User: What chemical problem does this site on an isomerase from the Patescibacteria group pose for a nanobody?

Target: MNKEKIFKNHRAEPYFTFVKKGIKTVEGRLNKGKYKEIQPKDHIVVFNNEETESFEVVVVGVRNYFSFKELLEKEGLKKVLPNAETLEEGSNIYREFYSEEDEKNFGVVAIEVEVVK

Starting nanobody: QVQLVESGGGSVQAGGSLRLSCAASGSTFRITLGGWFRQAPGKEREGVAALNSARGSTYYADSVKGRFTVSLDNAKNTVYLQMNSLKPEDTALYYCAADVDAGGGGRYEDEYDYWGQGTQVTVSA

The predicted pose of the binder on its target:
């Protein structure tokens, strides 16, 4: 008896718009909390930070990695961070949010999504 | 297993002050994102204040700006909420939330994996 779950997420610009338009199709996160529970066919309601707009995505893939750099390499930089020009730039963006210690302790997860029409 | 323990709640007259504390226990857990939420009877829980120590950023709800201050003591792994100029409208059950994830601003419940059980704050007219 598996029931598809619905999760909530908030995204700041420009990433809210990137996901909404299907430009960014992969989210990278530490593999902890709800991100350990997300499975293919689950849904995520994505809100902007002001909660003036939302849309729904369906999870189509879940893949684990040891680091955000590996995630960016394997998933494709532009699918994850469309506004980054190089893997080094992308890695630095993630390092602003997540420490190397936390990457090592939790690992990272790629959540591939499609916008529900 | 990480536990968050709130303290410092209680009853106070309007215009008074309280300081809430939220200590994280657990062998390796270090707070990077710390936040405070509150829920008044019959209302949805709302974000009050948050601090992301990795970014050096804070969030405050409009209703508490200038009156409440969130801070973090890294040595004690403890998040504080200093509440000044309290109003009856601040009466609520206050929850601490924390995470090691430095990616969010801390405004929203979905940014936190770890939660306290809550501490009551009651402000009398």
């Amino acid at each position: 008896m598996n029931k598809e779950k619905i999760f909530k997420n908030h995204r700041a610009e420009p990433y809210f718009t990137f996901v909404k338009k299907g430009i960014k199709t992969v989210e990278g996160r530490l593999n902890k909390g709800k991100y350990k529970e997300i499975q293919p066919k689950d849904h995520i309601v994505v809100f902007n930070n002001e909660e003036t707009e939302s849309f729904e995505v369906v999870v189509v893939g879940v893949r684990n990695y040891f680091s955000f750099k590996e995630l960016l390499e394997k998933e494709g930089l532009k699918k994850v961070l469309p506004n980054a020009e190089t893997l080094e730039e992308g890695s630095n963006i993630y390092r602003e949010f997540y420490s190397e210690e936390d990457e090592k302790n939790f690992g990272v997860v790629a959540i591939e999504v499609e916008v529900v029409k | 297993q990480v536990q968050l323990v709130e303290s410092g709640g209680g009853s106070v007259q309007a215009g008074g002050s309280l300081r809430l504390s939220c200590a994280a226990s657990g062998s390796t857990f270090r707070i990077t994102l710390g936040g405070w939420f509150r829920q008044a009877p019959g209302k949805e829980r709302e974000g009050v204040a948050a601090l992301n120590s990795a970014r050096g950023s804070t969030y405050y709800a409009d209703s508490v700006k200038g009156r409440f201050t969130v801070s973090l003591d890294n040595a004690k792994n403890t998040v504080y909420l200093q509440m000044n100029s309290l109003k009856p409208e601040d009466t609520a059950l206050y929850y601490c939330a924390a995470d090691v994830d430095a990616g969010g601003g801390g405004r929203y419940e979905d940014e936190y994996d770890y939660w306290g059980q809550g501490t009551q704050v009651t402000v009398s007219a």

Reply: The site mixes aromatic side chains with charges of both signs, so a binder must cover hydrophobic surface while satisfying nearby polar groups. All structures and binding effects here are computed, not measured. Numbering is sequential along each chain, with no antibody scheme. Each candidate is compared with the parent, the best design so far.

User: What does threonine in place of Asp113, in CDR3, do?

Reply: Predicted affinity falls. Asp113 forms a salt bridge with target Lys32 and rests against Gly33. The candidate has no reliable pose, but losing the charge is a plausible cause.

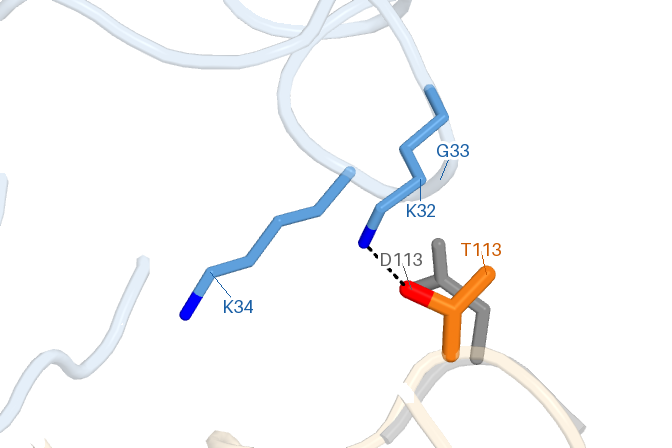
Threonine in place of Asp113 near target Lys32 and Gly33, with old side chains gray, new ones orange and target residues blue. These views use one predicted model apiece and draw its polar contacts as dashes; a bond that most other predictions lack is treated as absent in the text.

User: And glutamate in place of Asp101, alanine in place of Gly103 and arginine in place of Tyr108, all in CDR3?

Reply: This candidate comes out behind in the prediction. In the parent, Asp101 hydrogen-bonds to target Tyr98, Gly103 grazes Phe97, and Tyr108 lies against His10, Asn49 and Glu51. The new pose is uncertain, and no substitution can be singled out.

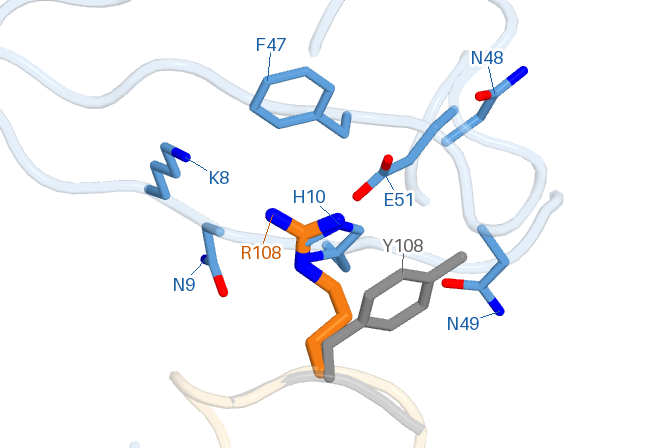
Arginine in place of Tyr108, overlaid on the parent's pose near target His10, Asn49 and Glu51.

User: What about phenylalanine in place of Gly103 with leucine in place of Asp110?

Reply: The pair is predicted to be deleterious, with no dependable pose. Asp110, also in CDR3, contacts target Lys8 and hydrogen-bonds to His10. Leucine's side chain cannot form such bonds, though the phenylalanine may also matter.

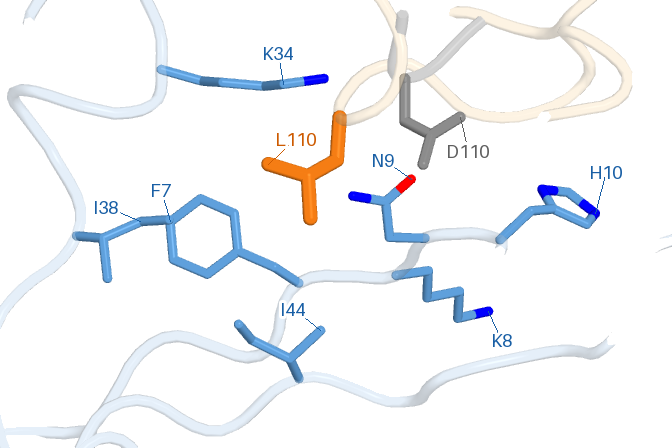
Leucine in place of Asp110 near target Lys8 and His10.

User: Serine in place of Arg55 in CDR2, glutamine in place of Tyr108 and valine in place of Asp110?

Reply: A weaker binder is expected. Arg55's packing on target Phe97 and both CDR3 contacts with His10 are altered together, and the model cannot place the result confidently.

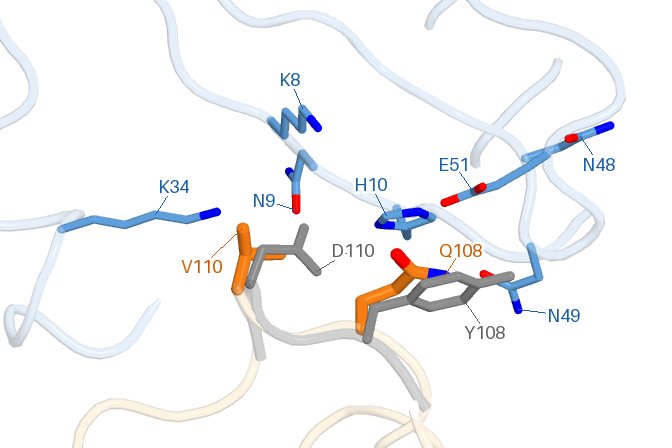
Valine in place of Asp110 and glutamine in place of Tyr108, overlaid on the parent's pose near target His10.

User: Proline in place of Arg107, in CDR3?

Reply: It is predicted to bind more weakly, and its pose is unresolved. Arg107 only brushes target Asn49, so contacts explain little. Proline may restrict the loop's backbone.

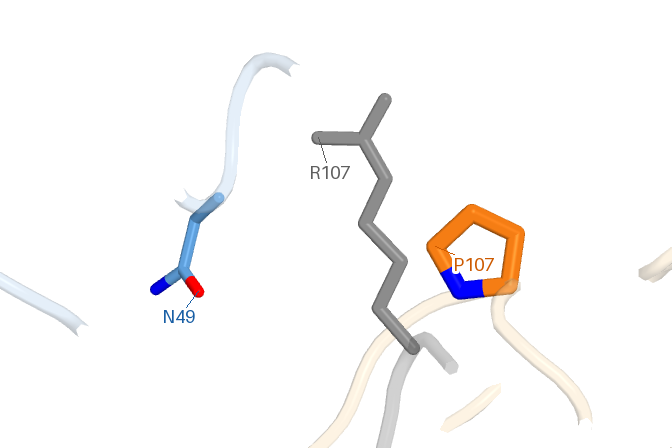
Proline in place of Arg107 near target Asn49.

User: Tryptophan in place of Tyr108 with tyrosine in place of Asp110?

Reply: Predicted affinity drops. Both original residues meet target His10, and larger rings might crowd it, but there is no trustworthy pose to confirm that.

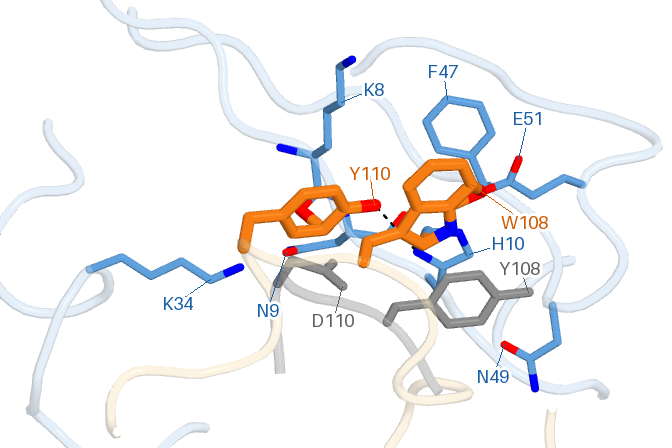
Tryptophan in place of Tyr108 and tyrosine in place of Asp110 near target His10 and Glu51.

User: And tyrosine in place of Asp110 alone?

Reply: That also comes out behind in the prediction. Its pose is uncertain, but the isolated substitution suggests that a small carboxylate suits target Lys8 and His10 better than a bulky ring. The starting design remains the parent.

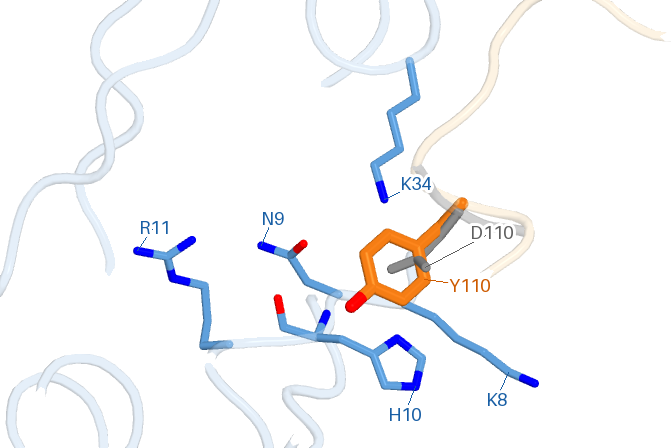
Tyrosine in place of Asp110, overlaid on the parent's pose near target Lys8 and His10.

User: What about glycine in place of Ala54 in CDR2, glycine in place of Ala102 and tryptophan in place of Gly103?

Reply: Predicted affinity rises, and this becomes the parent. Where Gly103 hardly reached the target, Trp103 packs against Tyr15, Arg29, Tyr94 and Phe97, and hydrogen-bonds to Tyr98 and Ala12's backbone. The new glycines touch only lightly, and Ala102's backbone bond to target Phe97 disappears. Binder Asp101 leaves target Tyr98, while CDR1 gains bonds to target Asp102 and Phe97. An indole suits such aromatic surroundings, although the substitutions' effects cannot be separated.

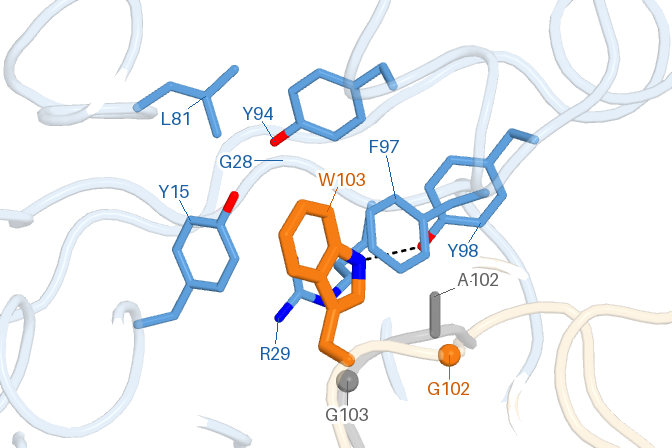
Tryptophan in place of Gly103 and glycine in place of Ala102 near target Tyr15, Phe97 and Tyr98, with the old binder overlaid on the new pose.

User: Glutamate in place of Asp99, in CDR3?

Reply: It is expected to be a far weaker binder, with no settled pose. Asp99 forms a salt bridge with target Lys32. Glutamate keeps the charge, so its extra length probably spoils the fit.

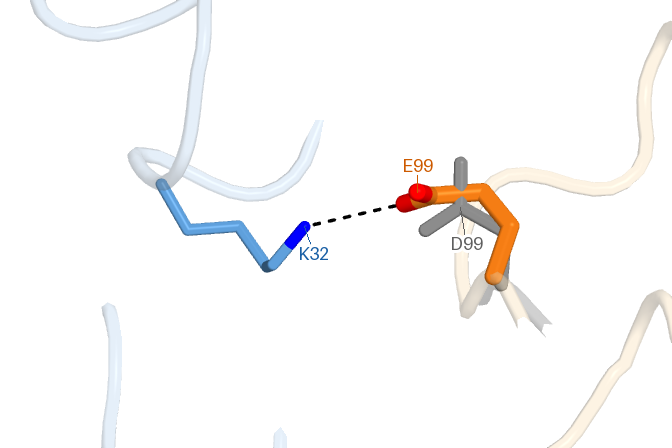
Glutamate in place of Asp99 near target Lys32.

User: Tryptophan in place of Asp101?

Reply: Predicted affinity falls sharply. In this parent, Asp101 pairs with target Arg29 and hydrogen-bonds to Tyr35. A bulky, neutral ring presumably cannot fill that role, though its placement is unclear.

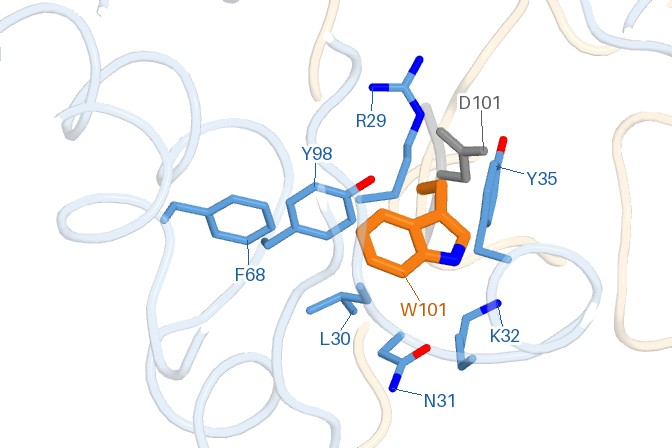
Tryptophan in place of Asp101, overlaid on the parent's pose near target Arg29 and Tyr35.

User: Threonine in place of Val100, in CDR3?

Reply: This is predicted to be beneficial and is carried forward. Valine touches target Leu30, Lys32 and Tyr98, whereas threonine keeps only Lys32. Binder Asp101 and Trp103 gain packing on target Tyr98, while CDR1 loses some hydrogen bonds. A similarly shaped but polar side chain may sit better beside lysine.

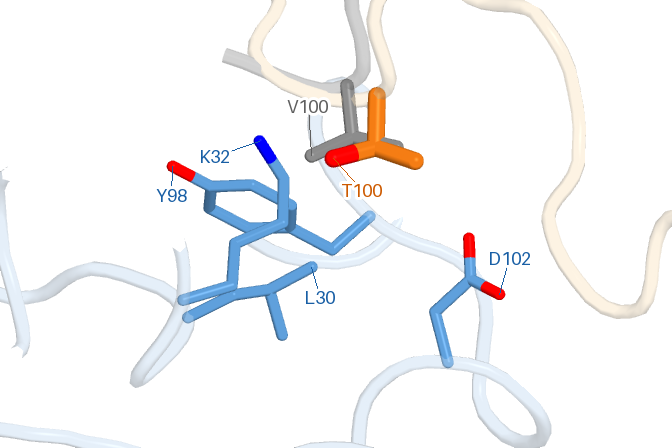
Threonine in place of Val100 near target Leu30, Lys32 and Tyr98.

User: Glutamate in place of Arg30 in CDR1, with arginine in place of Gly105 in CDR3?

Reply: The pair comes out far behind in the prediction, without a credible pose. Both original residues make backbone hydrogen bonds, Arg30 to target Asp102 and Gly105 to target Asn49. Glutamate might repel that aspartate, or arginine might not fit where glycine does.

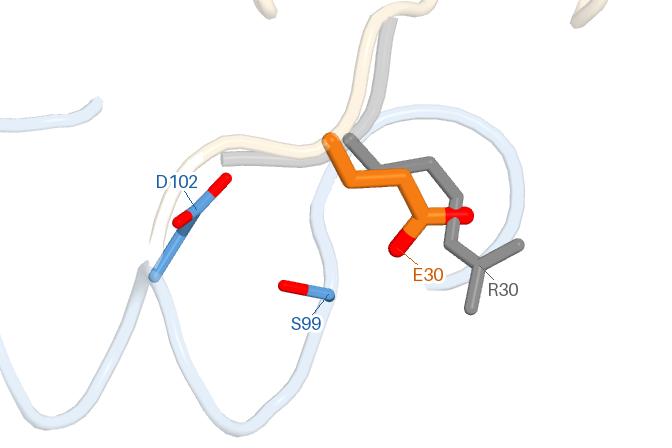
Glutamate in place of Arg30 near target Ser99 and Asp102.

User: Threonine in place of Tyr108?

Reply: The candidate is predicted to bind more weakly. Threonine still touches target His10 and Glu51 and adds a hydrogen bond to His10, while binder Arg107 gains a salt bridge with target Glu50. However, binder Asp101 loses its packing on target Tyr98. The contacts do not clearly explain the decline, though the ring's broader surface may matter.

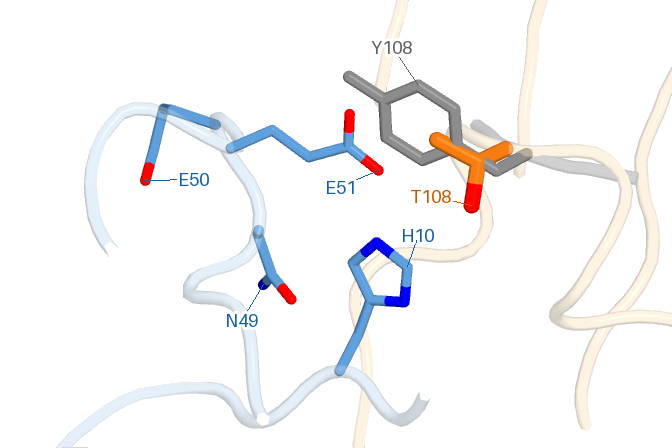
Threonine in place of Tyr108 near target His10 and Glu51.

User: Valine in place of Thr100 with proline in place of Trp103?

Reply: Predicted affinity falls. Valine adds contacts with target Asp102 and Phe106, but proline keeps only Phe97 from tryptophan's aromatic neighbors. The pose shifts, and binder Arg30, Arg55 and Gly105 lose hydrogen bonds. Losing the indole probably contributes, but so may reversing the earlier threonine substitution.

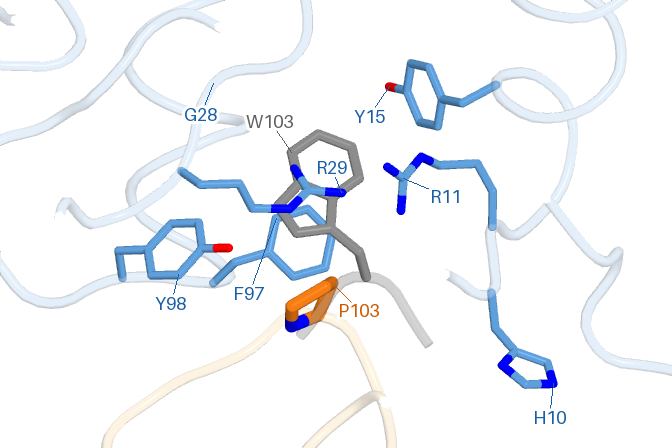
Proline in place of Trp103 near target Tyr15, Phe97 and Tyr98.

User: Serine in place of Thr28 in CDR1, with glutamate in place of Asp113 and valine in place of Tyr114 in CDR3?

Reply: A much weaker binder is expected. Serine gains a hydrogen bond to target Asn105, and glutamate preserves the salt bridge with target Lys32. Valine drops Tyr114's faint contacts with target Lys32 and Phe106, and binder Arg30 and Arg55 lose hydrogen bonds. These modest changes do not readily account for so large an effect.

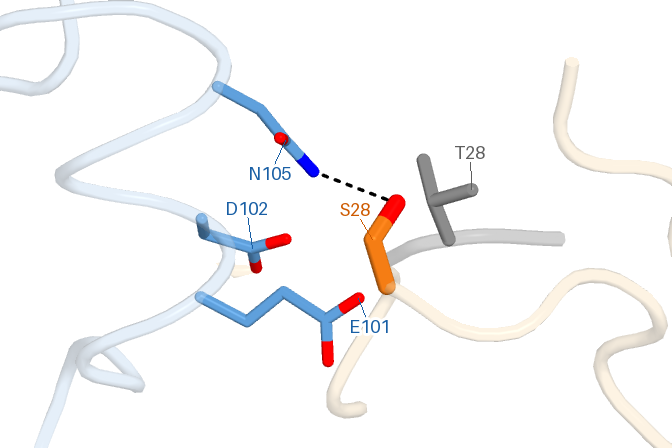
Serine in place of Thr28 near target Glu101, Asp102 and Asn105.

User: Lysine in place of Thr32 in CDR1, with asparagine in place of Arg55?

Reply: This candidate is predicted to bind far more tightly and becomes the parent. Thr32 only skims target Glu96 and Phe97, but lysine lies along Phe97 and Tyr98 and hydrogen-bonds to Arg95's backbone. Its long chain suits the rings, and its amine suits a carbonyl. Asn55 gives up Arg55's contacts with target Glu13 and Phe97, and Trp103 loses its backbone bond, while binder Arg30 gains packing on target Glu101 and Asp102. Lysine looks the likelier contributor, but it is not tested alone.

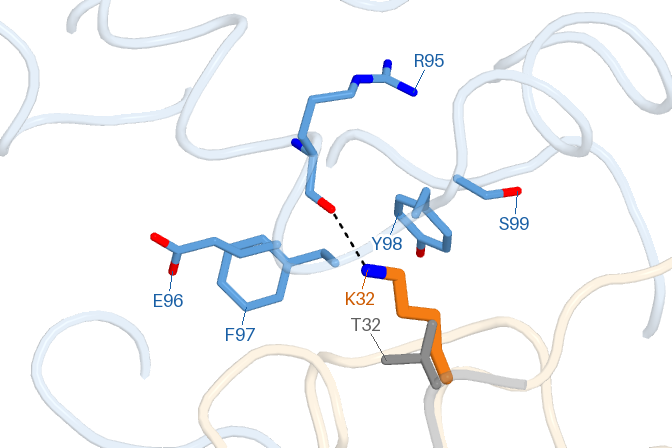
Lysine in place of Thr32 near target Arg95, Phe97 and Tyr98.

User: Alanine in place of Gly54, valine in place of Thr100 and methionine in place of Trp103?

Reply: The combination is predicted to be strongly deleterious. Alanine, like glycine, merely grazes target Glu96. Valine loses threonine's hydrogen bond to target Lys32. Methionine retains target Phe97 and Tyr98 but loses Tyr15, Arg29, Tyr94 and the hydrogen bond to Tyr98, and binder Arg30 loses its hold. A flexible chain seems a poor replacement for the indole, though the cost may be shared.

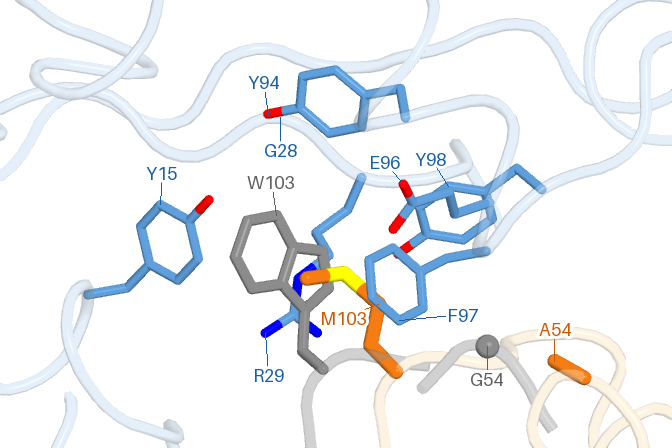
Methionine in place of Trp103 and alanine in place of Gly54 near target Tyr15, Glu96 and Phe97.

User: Which design is best overall?

Reply: The one carrying Lys32, Gly54, Asn55, Thr100, Gly102 and Trp103. It has a confidently modelled interface and is predicted to bind far more tightly than the start.

Final nanobody: QVQLVESGGGSVQAGGSLRLSCAASGSTFRIKLGGWFRQAPGKEREGVAALNSGNGSTYYADSVKGRFTVSLDNAKNTVYLQMNSLKPEDTALYYCAADTDGWGGGRYEDEYDYWGQGTQVTVSA

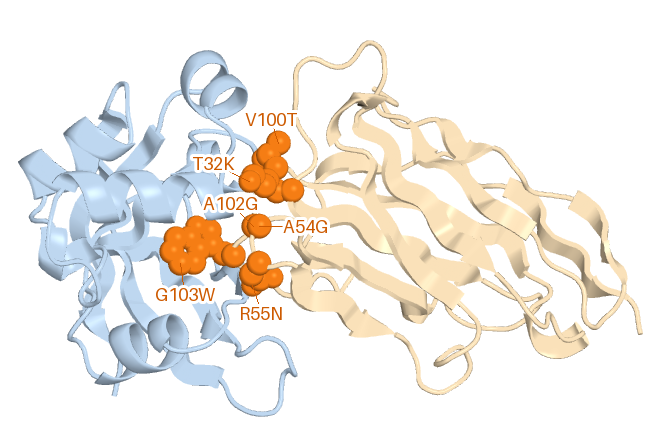
The final complex, with the target pale blue, the binder pale orange and side chains that differ from the start as orange spheres.

User: What does this target want from a binder?

Reply: The predictions favor a large aromatic residue at binder position 103, against target Tyr15, Arg29, Tyr94, Phe97 and Tyr98, and a lysine at position 32 reaching across Phe97 and Tyr98, although both arrive alongside other substitutions. Around the target's own Lys32, they favor aspartates at 99 and 113 and a small hydroxyl side chain at 100. Binder Asp101 supports the contact with target Tyr98, while Tyr108 and Asp110 suit the His10 and Lys8 region. Binder Arg30 and Gly105 supply backbone hydrogen bonds.

The predictions argue against lengthening Asp99, neutralizing Asp113, putting bulky rings at 101 or 110, shrinking Tyr108 or placing proline at 107. Combinations that replace Trp103 also come out behind.